Point mutations in a nanobody against a bacterial restriction endonuclease

Target, a bacterial restriction endonuclease (possibly a single domain): MYQLTSRKFEELVARLFSDHGFDVELTRASRDGGYDILAKLNNPATSFMALVECKKYSPENREGVEIVRGLYGVTEMKGANQGLVVTSSFFTRGAVEETARIGSKLGLKDYDALTMWLQAYVQDGTNNT

Starting nanobody: QVQLVESGGGSVQAGGSLRLSCAASGYPLSVYAVGWFRQAPGKEREGVAALLNLAGGTYYADSVKGRFTVSLDNAKNTVYLQMNSLKPEDTALYYCAAGRNANPFFDPSAAGLYWGQGTQVTVSA

The two are predicted to dock like this:
Amino acid sequence: MYQLTSRKFEELVARLFSDHGFDVELTRASRDGGYDILAKLNNPATSFMALVECKKYSPENREGVEIVRGLYGVTEMKGANQGLVVTSSFFTRGAVEETARIGSKLGLKDYDALTMWLQAYVQDGTNNT
Amino acid sequence: QVQLVESGGGSVQAGGSLRLSCAASGYPLSVYAVGWFRQAPGKEREGVAALLNLAGGTYYADSVKGRFTVSLDNAKNTVYLQMNSLKPEDTALYYCAAGRNANPFFDPSAAGLYWGQGTQVTVSA
């Protein structure tokens, strides 16, 4: 995880979403409004859209409240159902507490969550969604 | 081996509440999709509520919105369904289910979930 380039990390996260039934688009530039991945649930019974921000940092660099607030703002501006911050590191207590106040509109996935994603993915043993 | 075990079912009068639990072993419920289905006698199984942990938050069938709440205790690897303001129409066998693909919660004919054995909920008028 920590040895991937930032782009390869984004591609890994996008692949996990795609394999879980989401229709995903990777952005090409940060000027697309401060997110890296657009994930839509591809089920005609619901229209769900998530904006995913990927942060590849070393374990000693924790993600702070500013990332949470920034993505929440973009999520509201784009009319998305959820913003999701995914990091190869961890979040500060302030970031976790701020996300709890925002509620379902924002989610956090740290290194431990990503490890669990990979373990569960391998355990399922499936090739596709 | 993945095992999902439901509990908390029973009989209750209309307007009452029940809380269902589903404890999992061999599969982490906090990672992908986990939630609840129900099947009344003579009817097809239907999705009731789900946590879309990868992204999506929560899903509720229209018939239960505002009355039912799904939640997860990650430390116990247990998903709950809090059912309030119960109606006779809520009488069914309730199943928990989990899997990496979220689509089966919206299309009960779709495959790809691990299933529990079910717990009966009976709501009397």

The site combined helical residues of the target (Phe17, His20 and the stretch from Met116 to Asp124) with neighbouring strands and loops, including Phe22, Leu41, Gln82 and Lys109. All three of the nanobody's CDR loops touched it. Numbering runs sequentially along each chain, without an antibody scheme.

All structures and outcomes here were computed, and none was tested experimentally. Each mutant was made from and compared with the reference, meaning the best design up to that point.

Asn53→Gln in CDR2 weakened predicted binding. The backbone of Asn53 had hydrogen-bonded to the target's Lys109, and the mutant had no reliable pose. Glutamine keeps the amide but is longer, so its reach may have suited this spot less well.

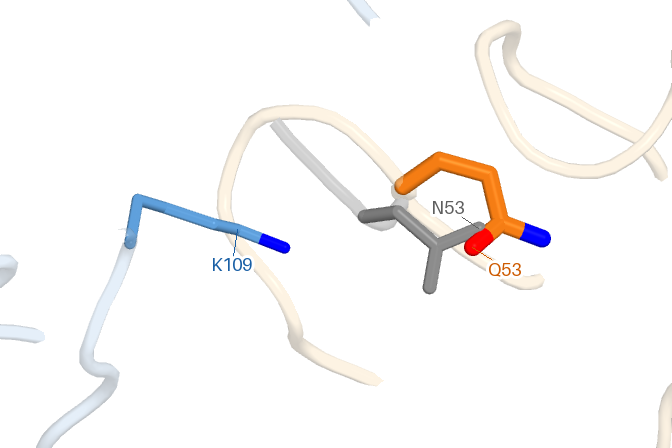
Asn53→Gln near the target's Lys109, with the old side chain gray, the new one orange and target residues blue. Only one of the repeated predictions is pictured each time, with dashes for its possible hydrogen bonds; the discussion ignores those that don't recur across predictions.

Asn103→Arg in CDR3 increased predicted affinity and became the reference. Asparagine had only grazed the target. Arginine formed a salt bridge with the target's Asp23, hydrogen-bonded to the Gly21 backbone and packed against Gly21 and Leu41, so length and positive charge both probably helped. Elsewhere, the nanobody's Tyr59 and Phe106 gained contacts, while its Pro28 and Gly56 lost theirs with Ala120 and Gln82.

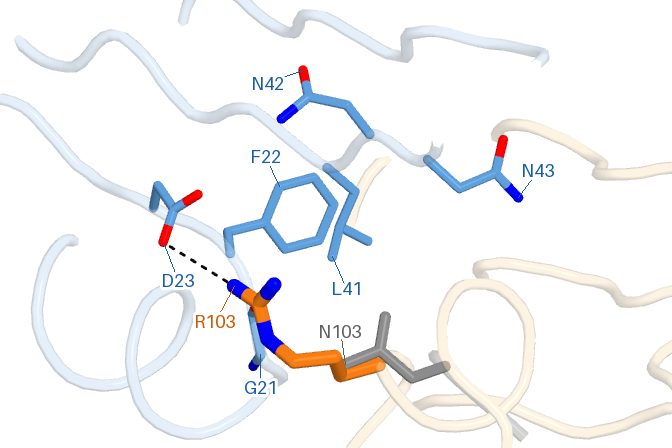
Asn103→Arg beside the target's Gly21, Asp23 and Leu41.

With Asn101→Asp, also in CDR3, predicted binding was much weaker. Asn101 had lightly touched the target's Asp19, His20 and Gly21, and the mutant could not be placed with confidence. The shape hardly changed, suggesting that this spot preferred a neutral amide to a charge.

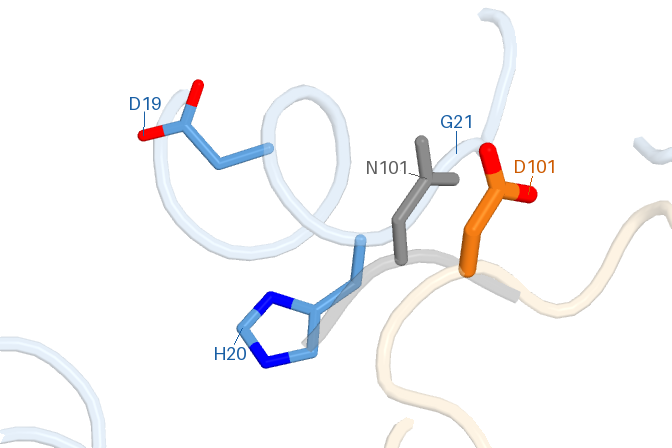
Asn101→Asp near the target's Asp19, His20 and Gly21.

Asn101→Glu sharply decreased predicted affinity as well. A longer acid beside the same target residues again gave no dependable pose, so extra reach evidently did not make up for losing the amide.

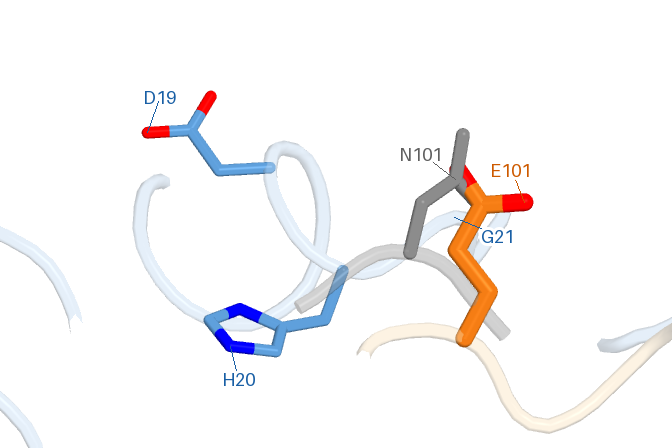
Asn101→Glu with the target's Asp19, His20 and Gly21.

Asn53→Phe gave weaker predicted binding. In this reference Asn53 only brushed the target's Lys109, and the mutant's placement was uncertain. Since both glutamine and phenylalanine are larger than asparagine, limited room was a plausible explanation.

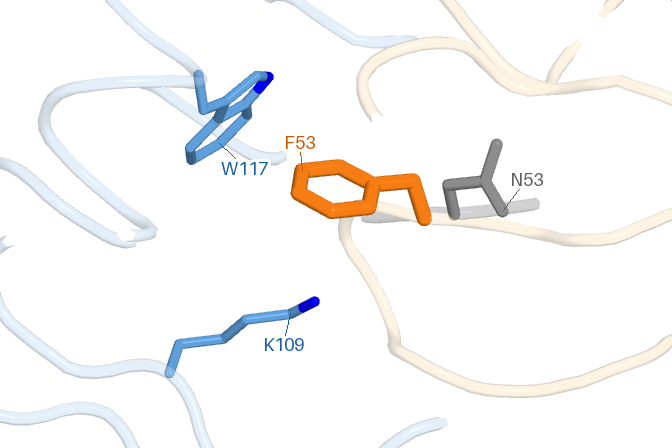
Asn53→Phe near the target's Lys109 and Trp117.

Predicted affinity fell steeply with Arg100→Tyr in CDR3. The arginine had lain against the target's Asp19, Tyr121 and Asp124, with its side chain hydrogen-bonded to the Tyr121 backbone. No trustworthy pose emerged for tyrosine, whose rigid, neutral ring was probably a poor substitute for a flexible cation among acidic residues.

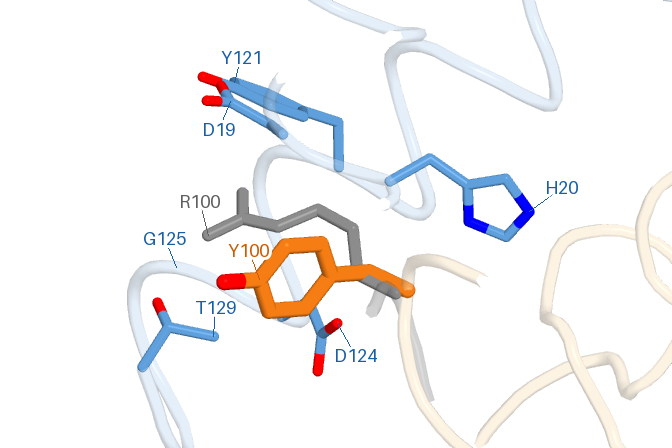
Arg100→Tyr, overlaid on the reference pose, among the target's Asp19, His20, Tyr121 and Asp124.

Leu113→Tyr in CDR3 made predicted binding far weaker. Leu113 had no persistent contact with the target and the mutant had no reliable pose, so the contacts did not explain the result. An effect on the loop's own shape was possible.

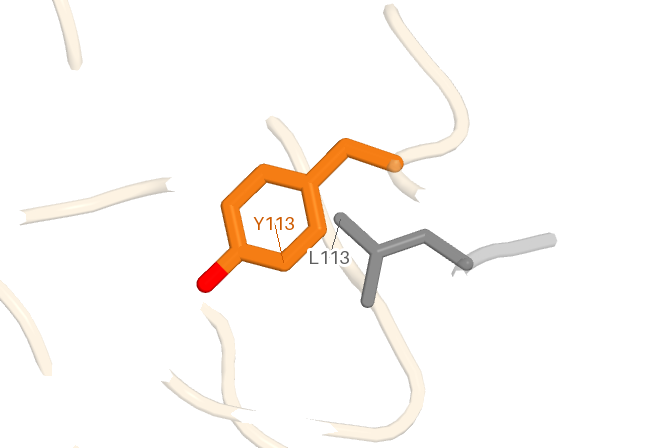
Leu113→Tyr, with no target residue close enough to draw.

Gly26→Ser in CDR1 left predicted affinity essentially unchanged, and the reference stayed. The glycine's backbone hydrogen bond to the target's Gln123 disappeared, and serine made no lasting contact. The nanobody's Arg100 also lost its bond to the Tyr121 backbone. Apparently neither bond was essential.

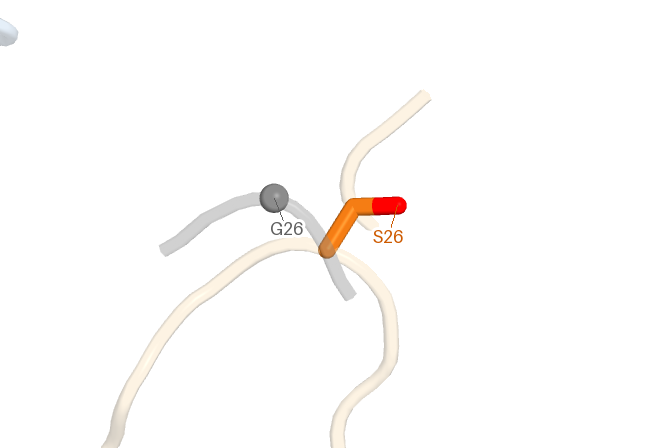
Gly26→Ser, with no target residue within drawing range.

Ala33→Thr in CDR1 made little difference to predicted binding and was not kept. Alanine had grazed the target's His20, while threonine had no steady partner. The nanobody's Ala55, Asn101 and Ala102 gained packing around the target's His20 and Phe22, but its Tyr27 and Tyr32 lost contacts, and these shifts may have cancelled out.

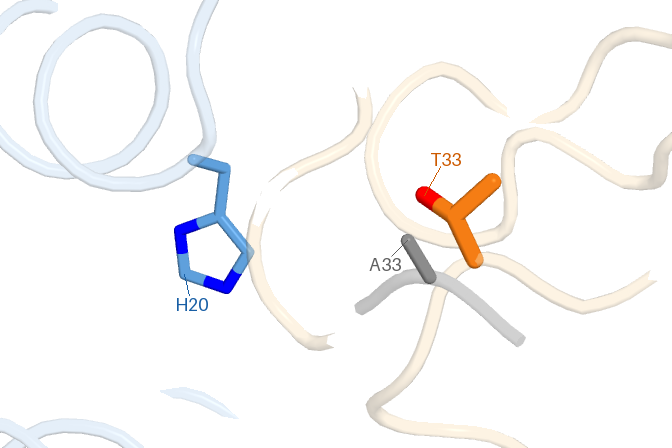
Ala33→Thr near the target's His20.

Val31→Thr in CDR1 strengthened predicted binding and became the reference. Valine had packed against the target's Met116, Trp117 and Ala120, whereas threonine kept only Met116. The nanobody's Tyr27 and Tyr32 also lost contacts. In CDR2, however, Asn53 gained packing on Trp117, and Leu54 reached Leu16 and made a backbone hydrogen bond to Lys109. Swapping a methyl for a hydroxyl may have let CDR2 settle closer.

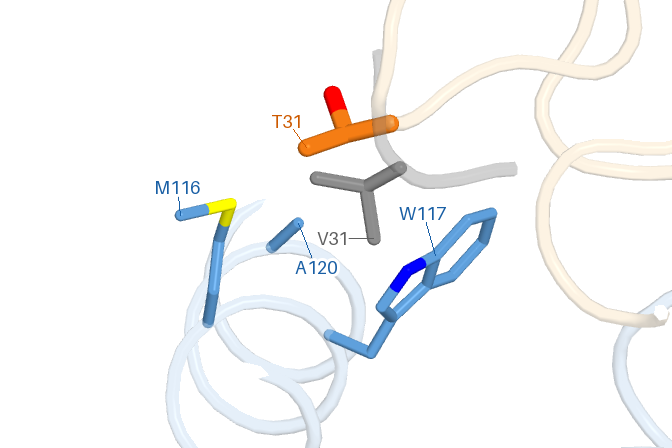
Val31→Thr beside the target's Met116, Trp117 and Ala120.

For Gly56→Leu in CDR2, predicted affinity decreased greatly. Glycine had been in marginal contact with the target's Gln82 and Ser104, and the mutant had no convincing pose. A bulky, nonpolar side chain may have been a poor match for this partly polar patch.

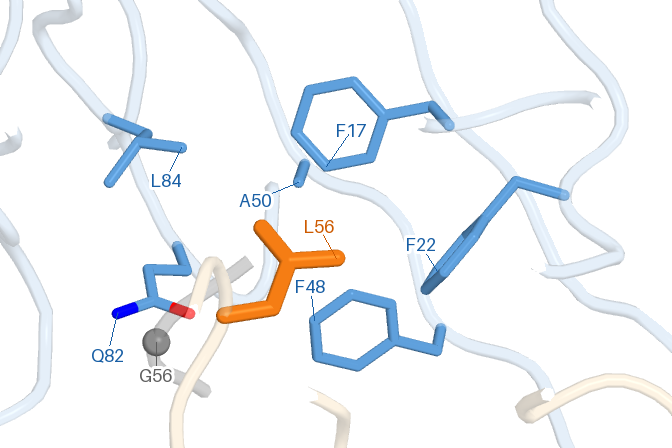
Gly56→Leu near the target's Phe48, Gln82 and Leu84.

Thr31→Asn led to much weaker predicted binding. Asparagine lost threonine's packing on the target's Met116. The nanobody's Asn53 also lost its contacts with Lys109 and Trp117, and Leu54 left Leu16, although Arg103 gained packing on Gly21. Valine and threonine are both beta-branched and carry a methyl group, features that probably helped seat this position.

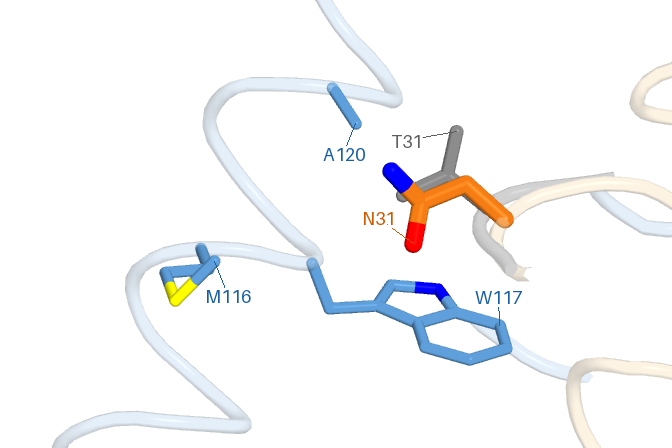
Thr31→Asn beside the target's Met116, Trp117 and Ala120.

Ala55→Pro in CDR2 caused a large drop in predicted affinity. Alanine had nestled against the target's Phe17, Phe22 and Phe48, while the proline mutant could not be positioned reliably. Proline restricts the backbone and removes its NH, which may have distorted the loop at this aromatic cluster.

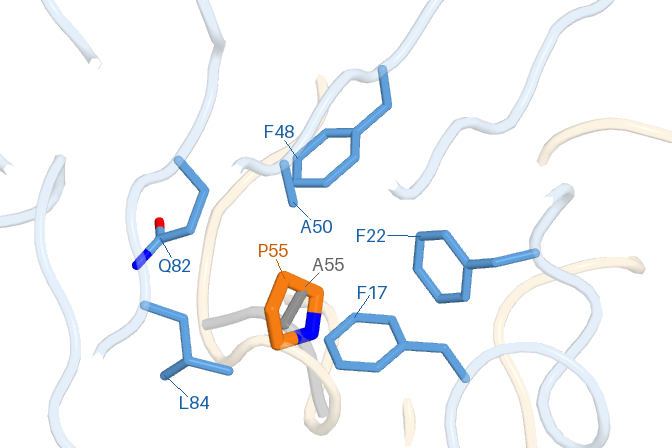
Ala55→Pro among the target's Phe17, Phe22 and Phe48.

Predicted binding was stronger with Gly56→Asp, which became the reference. Where glycine had hardly touched the target, aspartate formed a salt bridge with Lys109, packed against Leu84 and Gly107, and hydrogen-bonded to Gln82 through its backbone. The nanobody's Arg100 also gained packing on Ala120. Set beside the leucine result, this suggested there was room for a short side chain that complemented the lysine's charge.

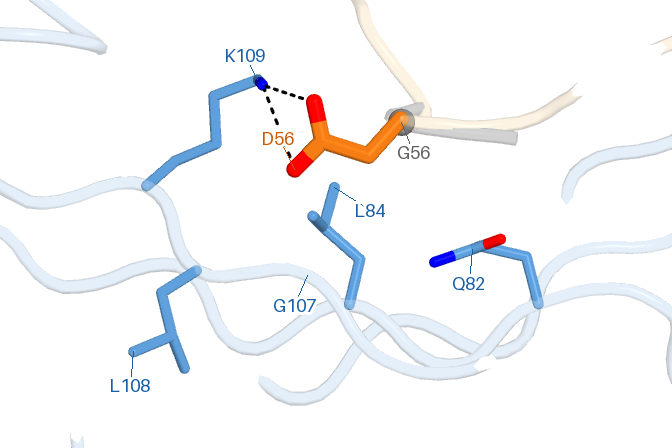
Gly56→Asp with the target's Gln82, Leu84, Gly107 and Lys109.

Asn101→Arg greatly decreased predicted affinity. Asn101 now packed against the target's His20, and the mutant had no credible pose. Both acids had also fared badly here, so repulsion from the target's Asp19 could not explain the whole series. A small, neutral side chain seemed the better fit.

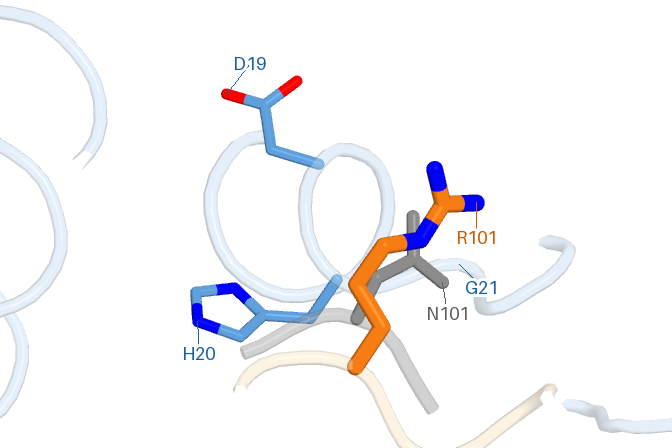
Asn101→Arg near the target's Asp19, His20 and Gly21.

The best design carried Val31→Thr, Gly56→Asp and Asn103→Arg. Its predicted binding was far stronger than that of the starting nanobody, though confidence in the modelled interface was only moderate.

Final nanobody: QVQLVESGGGSVQAGGSLRLSCAASGYPLSTYAVGWFRQAPGKEREGVAALLNLADGTYYADSVKGRFTVSLDNAKNTVYLQMNSLKPEDTALYYCAAGRNARPFFDPSAAGLYWGQGTQVTVSA

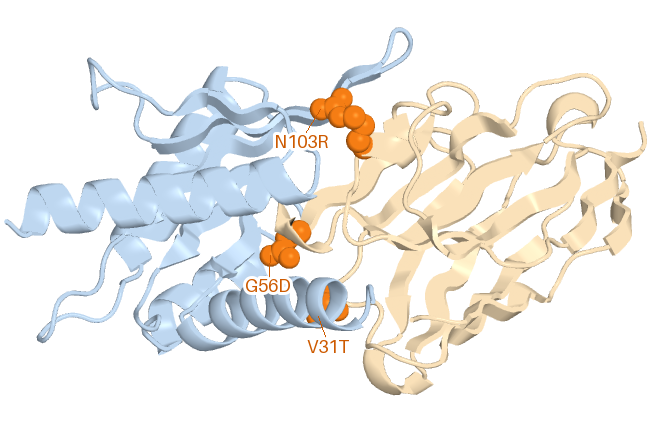
The final complex, with the target pale blue, the nanobody pale orange and the side chains that differ from the start as orange spheres.

Against this target, the predictions favored a hydrophobic centre flanked by matched charges. The nanobody's Leu54 and Ala55 covered the patch formed by Leu16, Phe17, Phe22, Phe48 and Trp117, while its Phe106 lay against Leu41, Thr46 and Phe48. Around these, the preferred residues were a short acid at nanobody position 56 facing Lys109, and arginines at 103 and 100, which formed salt bridges with Asp23 and Asp124 in the final model. Position 31 did best with a small, beta-branched threonine against Met116, and positions 53 and 101 with their original asparagines.

The predictions argued against larger residues at nanobody position 53, either charge at 101, proline at 55, leucine at 56, asparagine at 31 and tyrosine at 100 or 113. They also favored caution with residues that make little or no contact, since changing those produced large losses as well as gains.